# Side-chain changes in a nanobody designed against a Treponema MmcQ family protein

The target is an MmcQ family protein from Treponema: MKYTMRGGEAKIREMEAIGFVRRDGLYVLRKNLPKSGFFAELAFLPGTDSLDVRVYEKTSGERYAIFDMPGASGPFVSAMRDEVRRIVDDVSGRCVGNADIREKYVSYVEEAFSCRADYPWENTPDYCVFRCGNRKWFALVMRITLRQLGLEGDGNVSVVNLKADAEKISAGLVDRKSVFPAYHMNKKYWITVLLSSATDFDFLCRLTERSYGLVSKR

The starting nanobody, numbered sequentially rather than by an antibody scheme: QVQLVESGGGSVQAGGSLRLSCAASGNVSIIYVMGWFRQGPGKEREGVASIHLRLGLKYYTDSVKGRFTISQDNAKNTIYLQMNSLKPEDTAMYFCAGIVDPDTDGTRVSDVDYWGRGTQVTVSS

Modelled complex:
Amino acid sequence: MKYTMRGGEAKIREMEAIGFVRRDGLYVLRKNLPKSGFFAELAFLPGTDSLDVRVYEKTSGERYAIFDMPGASGPFVSAMRDEVRRIVDDVSGRCVGNADIREKYVSYVEEAFSCRADYPWENTPDYCVFRCGNRKWFALVMRITLRQLGLEGDGNVSVVNLKADAEKISAGLVDRKSVFPAYHMNKKYWITVLLSSATDFDFLCRLTERSYGLVSKR
Amino acid sequence: QVQLVESGGGSVQAGGSLRLSCAASGNVSIIYVMGWFRQGPGKEREGVASIHLRLGLKYYTDSVKGRFTISQDNAKNTIYLQMNSLKPEDTAMYFCAGIVDPDTDGTRVSDVDYWGRGTQVTVSS
Repeated sequence: MKYTMRGGEAKIREMEAIGFVRRDGLYVLRKNLPKSGFFAELAFLPGTDSLDVRVYEKTSGERYAIFDMPGASGPFVSAMRDEVRRIVDDVSGRCVGNADIREKYVSYVEEAFSCRADYPWENTPDYCVFRCGNRKWFALVMRITLRQLGLEGDGNVSVVNLKADAEKISAGLVDRKSVFPAYHMNKKYWITVLLSSATDFDFLCRLTERSYGLVSKR
Repeated sequence: QVQLVESGGGSVQAGGSLRLSCAASGNVSIIYVMGWFRQGPGKEREGVASIHLRLGLKYYTDSVKGRFTISQDNAKNTIYLQMNSLKPEDTAMYFCAGIVDPDTDGTRVSDVDYWGRGTQVTVSS
């Protein structure tokens, strides 16, 4: 089952501090469910607001698929779901920062470039752009789905489209961890960068400065 | 090369409606923004409305907000401008514009890479 972590974006260091370990691009935590003889495995994809939870029987190691069935009811599965909800709420309270990385980024750009975020589109009021003096966009902030980045899952993420050197893009700037092929822009000259706690913020700032330089010279 | 062909212009009384079309042909895949500009008698060409063809993001100049609607049919490489509640001040030659750069609103003449021939819109009192 998938659970939404409330209150902002997850902090990787806090997740590691409570016992999450990296596995195949995910962060995974195992928690015993002491009343049932089962355990829950919580899986987190960096840059999302989502936890994927699977329940297993301790003795057999088999997945308890009834936990995921929408129509399943009864005292046992209901109590298990309540216990899992409490674990998810505790993880969320410990691992989710109060500061929204998107808000931090918008504030950084406004201060560093002496500009204001502009919200020019009625049908996507949470999208914003930052413009050079020539009115071209050097940064486009969006909230998109994991599937729109070519990732599995149903979560949403905040991102920014930035212009970058074509040579650096072809040489591996796109790592599919923090930096992705451009969403709806020319992938030869543009990149999409996660606005998440997993992204090195200083690196994001340097990419933003380079985008400004590339766009403003036109 | 990209060609832009406008249609749908004509004469109408104030308060009336017209719908403009612009069909793009040729190497259309290089175009990220399309829009409408207009030039009234003795005036400079000005941006009216634009649409980012991939993101679906739309812009309108203040004087047409609430009256004009831009839309697209990507299967036909065509954009439309629905003009309602027309005023004599809307009288102009209307030009379709095609823009290669993906990072612009498409509001300035200097942004435009390809122009159509224009279609006349005349609004009488």

All structures and binding outcomes described here are computed predictions, not measurements.

## 1. Positions 52 and 103

Changing binder histidine 52 to methionine and aspartate 103 to glutamate diminishes predicted affinity relative to the starting design. In CDR2, Met52 keeps the contact with target Trp137 and also reaches Trp121. In CDR3, Glu103 retains the salt bridge to target Arg218 and adds another to Lys163, but binder Asp105 loses its hydrogen bond to target Trp137. The longer acid may unsettle its loop, although neither change is tested alone.

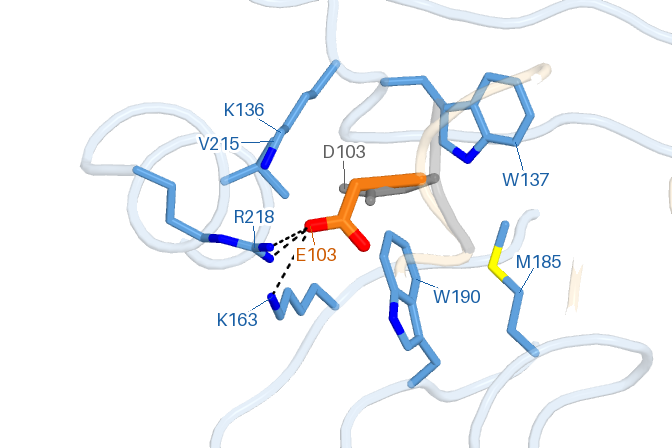
Aspartate 103 (gray) to glutamate (orange), with target residues in blue, including Trp137, Lys163 and Arg218. These views use one predicted model apiece and draw its polar contacts as dashes; some don't hold up in repeat predictions, and the text doesn't count them.

## 2. Position 54

Predicted affinity after changing arginine 54 to lysine stands above that of the starting design. Both CDR2 side chains lie against target His184, but binder Leu55 now meets target Tyr183, and binder Tyr59 meets target Pro120 and Trp121. Lysine keeps the charge with a smaller head group, which may let the loop settle closer. This mutant becomes the current lead.

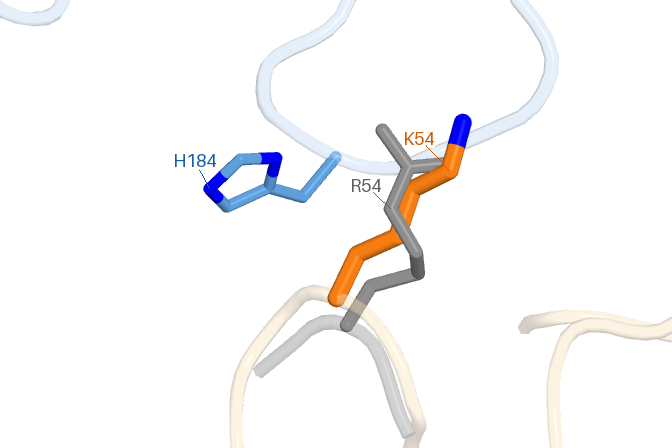
Arginine 54 to lysine, beside target His184.

## 3. Positions 102 and 111

With proline 102 changed to leucine and aspartate 111 to tyrosine, modelled binding gets far worse. In the current lead's CDR3, Pro102 rests against target Met185 and Trp190, while Asp111 only grazes target Lys136. The mutant cannot be placed reliably on the target, so its contacts offer no explanation.

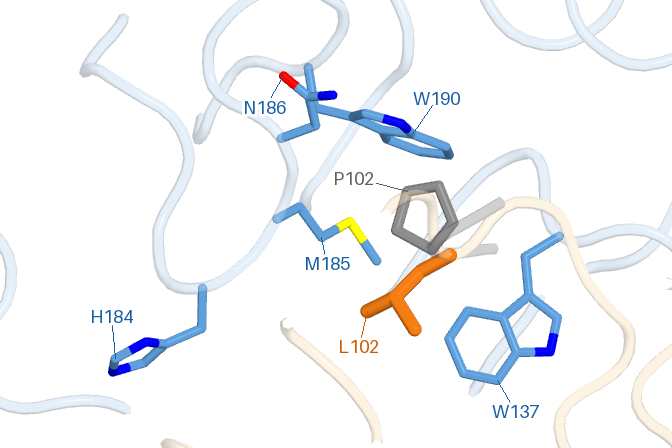
Proline 102 to leucine, with target Met185, Asn186 and Trp190.

## 4. Positions 58 and 102

Changing lysine 58 to alanine and proline 102 to aspartate improves predicted affinity over the current lead. Position 58 in CDR2 remains at the fringe, near target Trp121. Asp102 preserves proline's contacts with target Met185 and Trp190 and adds hydrogen bonds to Trp190 and the Asn186 backbone, which a proline side chain cannot make. Binder Asp103 also gains a salt bridge to target Lys163. These bonds plausibly help, though the changes cannot be separated, and both are carried forward.

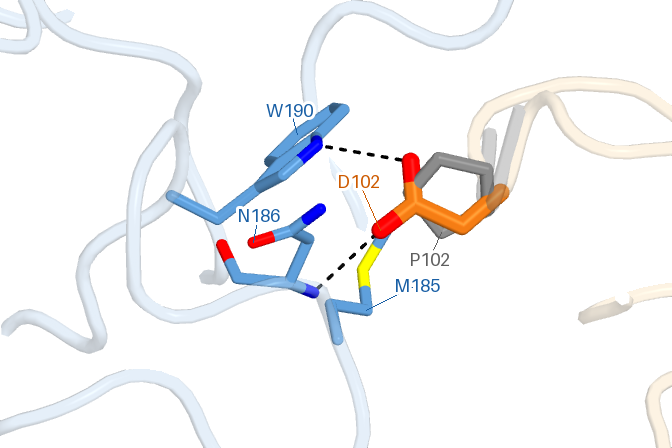
Proline 102 to aspartate, with target Met185, Asn186 and Trp190.

## 5. Positions 58 and 103

After changing alanine 58 to proline and aspartate 103 to asparagine, computed affinity falls below that of the current lead. Pro58, like alanine, only skims target Trp121. Asn103 keeps the backbone pairing with target Trp137, but its neutral amide forfeits the salt bridges to Lys163 and Arg218. Binder Leu55 also leaves target Tyr183, and binder Asp105 loses its bond to target Trp137. Lost charge is a likely cause, though proline may also strain CDR2.

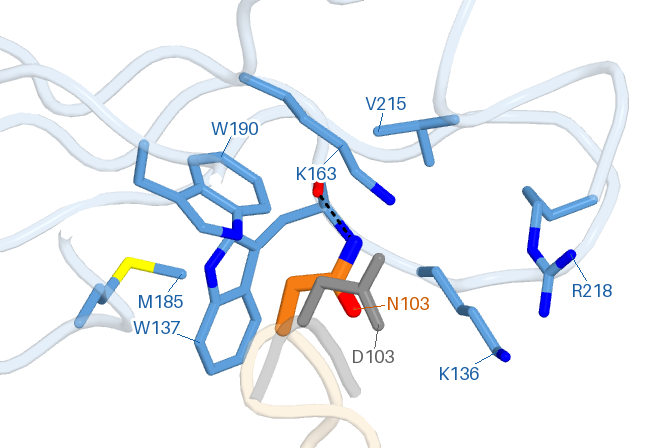
Aspartate 103 to asparagine, with target Trp137, Lys163 and Arg218.

## 6. Positions 32 and 55

When tyrosine 32 and leucine 55 are each changed to threonine, predicted binding gets much worse. In the current lead, Tyr32 of CDR1 lies against target Met185 and Asn186, and Leu55 of CDR2 against target Tyr183 and His184. Short, polar threonines may cover this loop poorly, but the mutant yields no dependable complex in which to check.

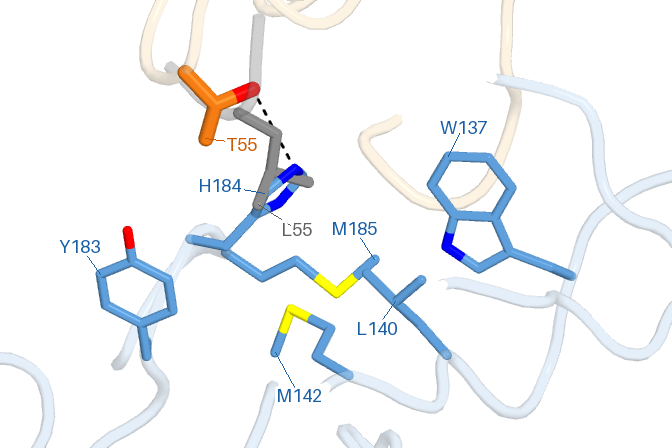
Leucine 55 to threonine, with target Leu140, Tyr183 and His184.

## 7. Position 103

Changing aspartate 103 to glutamine sharply diminishes predicted affinity. Gln103 still touches target Lys136, Trp137 and Trp190, but the salt bridges to Lys163 and Arg218 disappear. Its neighbours suffer too: binder Asp101 loses its bridge to target Arg218, and binder Asp102 its hydrogen bond to target Trp190. This isolated change suggests that a short acid both satisfies the basic patch and positions the surrounding loop.

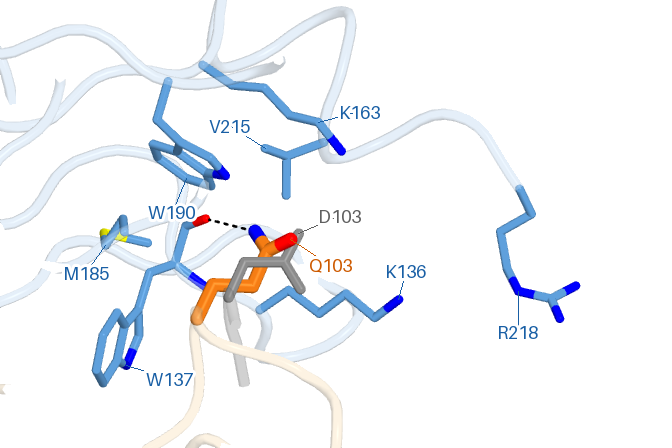
Aspartate 103 to glutamine, with target Lys163, Trp190 and Arg218.

## 8. Positions 101 and 107

Expected affinity after changing aspartate 101 to glutamate and threonine 107 to isoleucine stands about level with that of the current lead. Either acid at 101 pairs with target Lys136 and Arg218, whose flexible side chains presumably absorb the extra length. Position 107, also in CDR3, makes no consistent contact in either form. Neither change is kept.

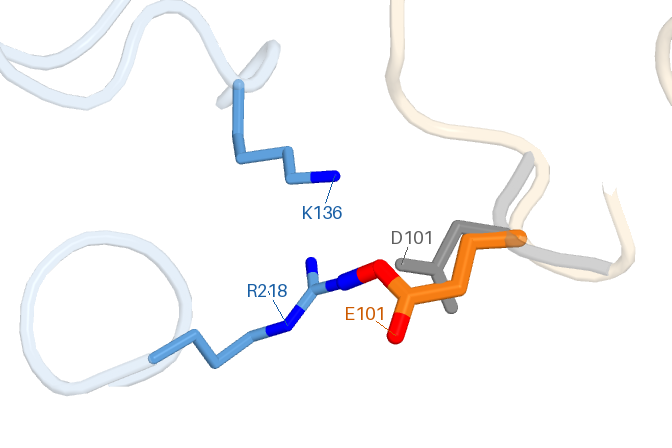
Aspartate 101 to glutamate, with target Lys136 and Arg218.

## 9. Positions 102 and 104

With aspartate 102 changed to histidine and threonine 104 to methionine, modelled binding gets far worse. His102 preserves the hydrogen bonds to target Asn186 and Trp190, and Met104 leans on target Lys136, which threonine only brushed. However, binder Asp101 and Asp103 lose their bridges to target Arg218 and Lys163, respectively, and binder Arg108 approaches the like-charged target Arg135. The added bulk may displace CDR3, and the lost charge may weaken its attraction.

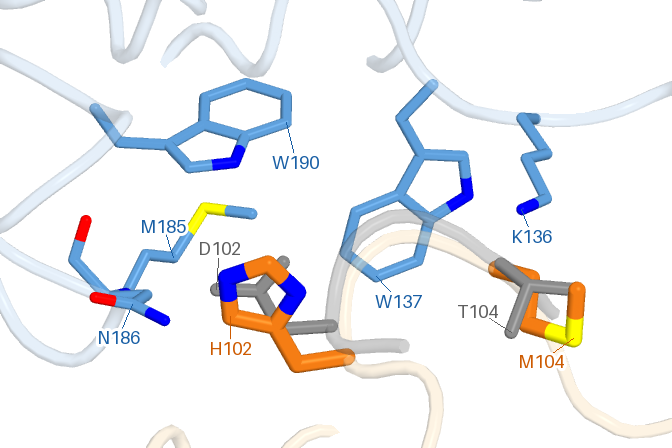
Aspartate 102 to histidine and threonine 104 to methionine, with target Lys136, Asn186 and Trp190.

## 10. Positions 32 and 104

Changing tyrosine 32 to leucine and threonine 104 to valine improves predicted affinity over the current lead. Leu32 largely gives up tyrosine's contacts with target Met185 and Asn186. Val104, shaped like threonine but nonpolar, sits more fully against target Lys136, perhaps favoring its hydrocarbon stem. Binder Lys54 gains a backbone hydrogen bond with target His184, while binder Asp101 loses its bridge to target Lys136. Both changes are carried forward, their separate contributions unknown.

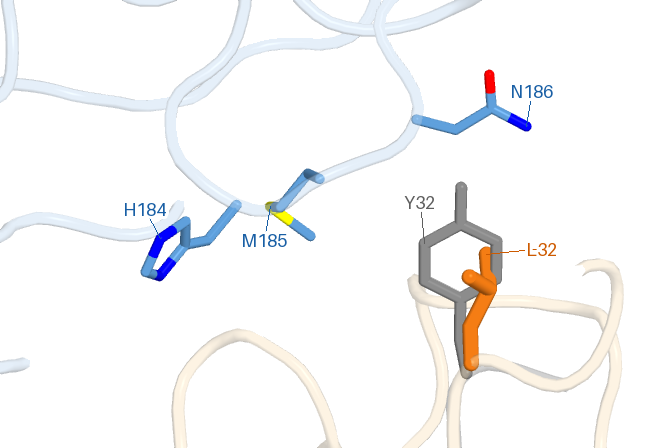
Tyrosine 32 to leucine, with target His184, Met185 and Asn186.

## 11. Position 102

Computed affinity after changing aspartate 102 to tryptophan lies below that of the current lead. The indole spreads across target Trp121, Trp137, Leu140, Met142, His184 and Met185, but aspartate's hydrogen bonds to target Asn186 and Trp190 vanish. Binder Lys54 and Ala58 also lose their backbone bonds with target His184 and Trp121. Broader nonpolar contact apparently fails to repay these losses.

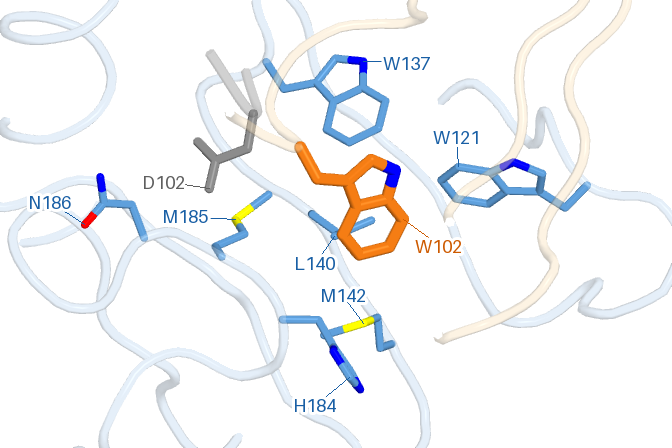
Aspartate 102 to tryptophan, with target Trp121, Trp137, Leu140 and Met185.

## 12. Position 104

When valine 104 is changed to tryptophan, predicted binding gets much worse. Valine fits against target Lys136, whereas the mutant has no trustworthy bound arrangement. The large ring may simply lack room here.

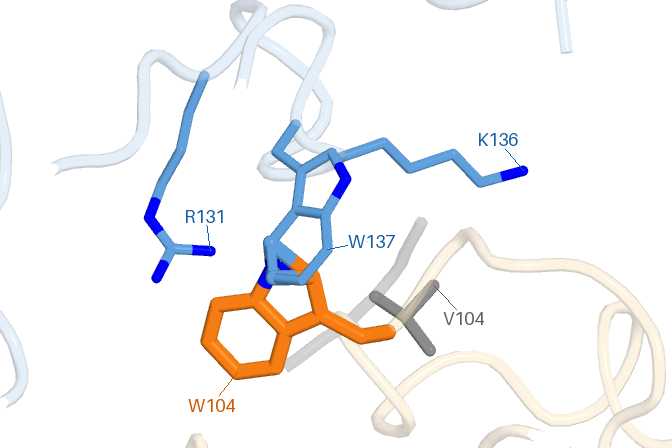
Valine 104 to tryptophan, with target Arg131, Lys136 and Trp137.

## 13. Positions 54 and 103

Changing lysine 54 to asparagine and aspartate 103 to serine diminishes predicted affinity. Asn54 maintains lysine's contact and backbone hydrogen bond with target His184. Ser103 keeps the backbone pairing with target Trp137 but cannot form salt bridges to Lys163 and Arg218, and binder Asp101 switches from target Arg218 to Lys136. The missing carboxylate is the likelier cause.

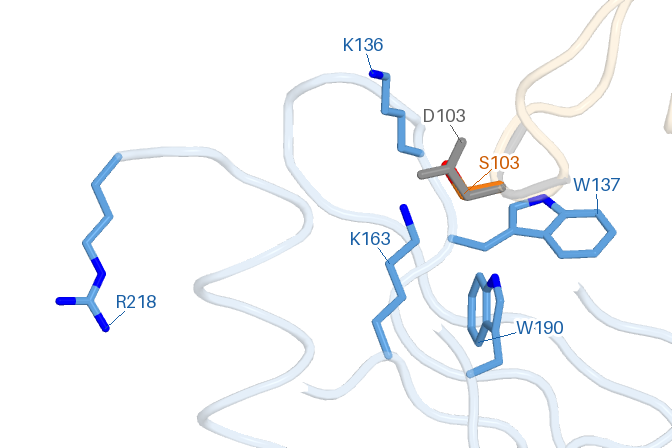
Aspartate 103 to serine, with target Trp137, Lys163 and Arg218.

## 14. Positions 54 and 103

After changing lysine 54 to arginine and aspartate 103 to serine, expected affinity stands far below that of the current lead. Ser103 again lacks the salt bridges, and Arg54 touches target His184 without the backbone hydrogen bond. Only position 54 differs from the preceding mutant, so arginine appears to add a penalty, consistent with mutant 2.

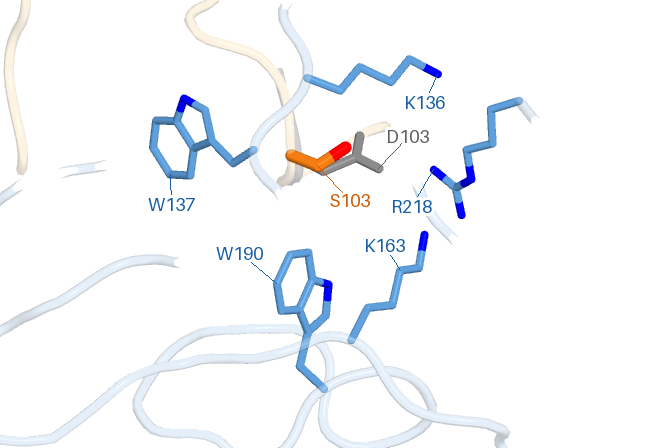
Aspartate 103 to serine, with target Lys136, Lys163, Trp190 and Arg218.

## 15. Position 102

With aspartate 102 changed to glycine, modelled binding gets far worse. Glycine removes the side chain that sits among target Met185, Asn186 and Trp190, and may also loosen CDR3. No reliable complex emerges to distinguish these explanations.

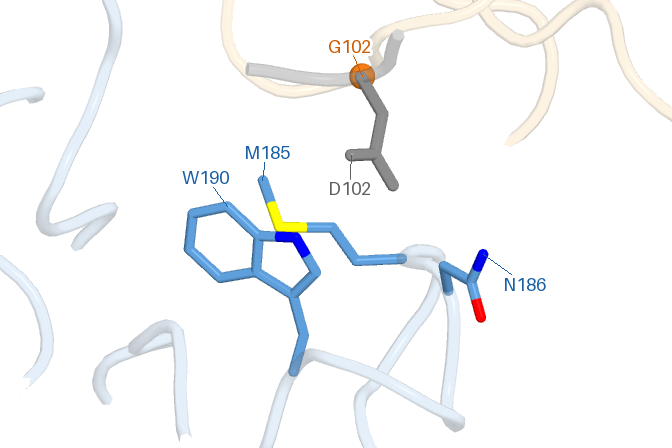
Aspartate 102 to glycine, with target Met185, Asn186 and Trp190.

## 16. Positions 105 and 108

Changing aspartate 105 and arginine 108 each to tyrosine greatly diminishes predicted affinity. In CDR3, Tyr105 hydrogen-bonds to target Asp118 and reaches Pro120 and Val129, but surrenders the salt bridge to Arg131 and the hydrogen bond to Trp137. Tyr108 lies against target Arg135, as arginine did. Binder Lys54 and Ala58 also lose their backbone bonds to the target, suggesting that the new rings shift the nanobody as well as costing an ion pair.

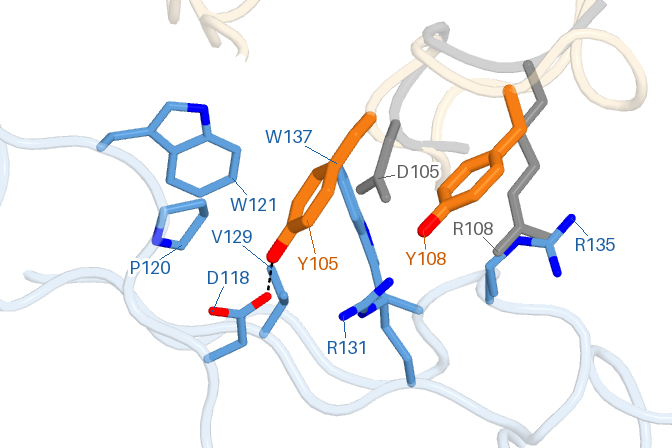
Aspartate 105 and arginine 108 to tyrosine, with target Asp118, Arg131, Arg135 and Trp137.

## What the predictions favor

The best design overall is mutant 10, which carries Leu32, Lys54, Ala58, Asp102 and Val104 and is predicted to bind far better than the starting nanobody.

Its sequence: QVQLVESGGGSVQAGGSLRLSCAASGNVSIILVMGWFRQGPGKEREGVASIHLKLGLAYYTDSVKGRFTISQDNAKNTIYLQMNSLKPEDTAMYFCAGIVDDDVDGTRVSDVDYWGRGTQVTVSS

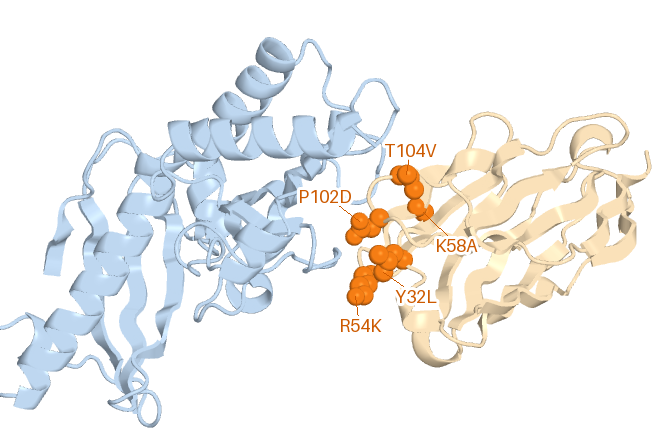
The final complex, with the target pale blue, the binder pale orange and side chains that differ from the start as orange spheres.

The predictions favor a compact, acidic CDR3 against this basic and aromatic surface. Binder Asp103 bridges target Lys163 and Arg218 while pairing with the Trp137 backbone, and every mutant replacing it fares worse. Binder Asp102 hydrogen-bonds to target Asn186 and Trp190, and binder Asp105 engages target Arg131 and Trp137. Position 101 appears to accept either acid, while a small nonpolar residue suits 104.

CDR2 supplies the supporting contacts, with binder Leu55 against target Leu140 and His184, and binder Leu57, Ala58 and Tyr59 along target Pro120 and Trp121. Lysine is favored over arginine at 54, and CDR1 needs no aromatic ring at 32. The predictions argue against neutralizing 103, placing glycine at 102, or introducing bulky rings at 102, 104 and probably 105, even where the larger side chain touches more of the target.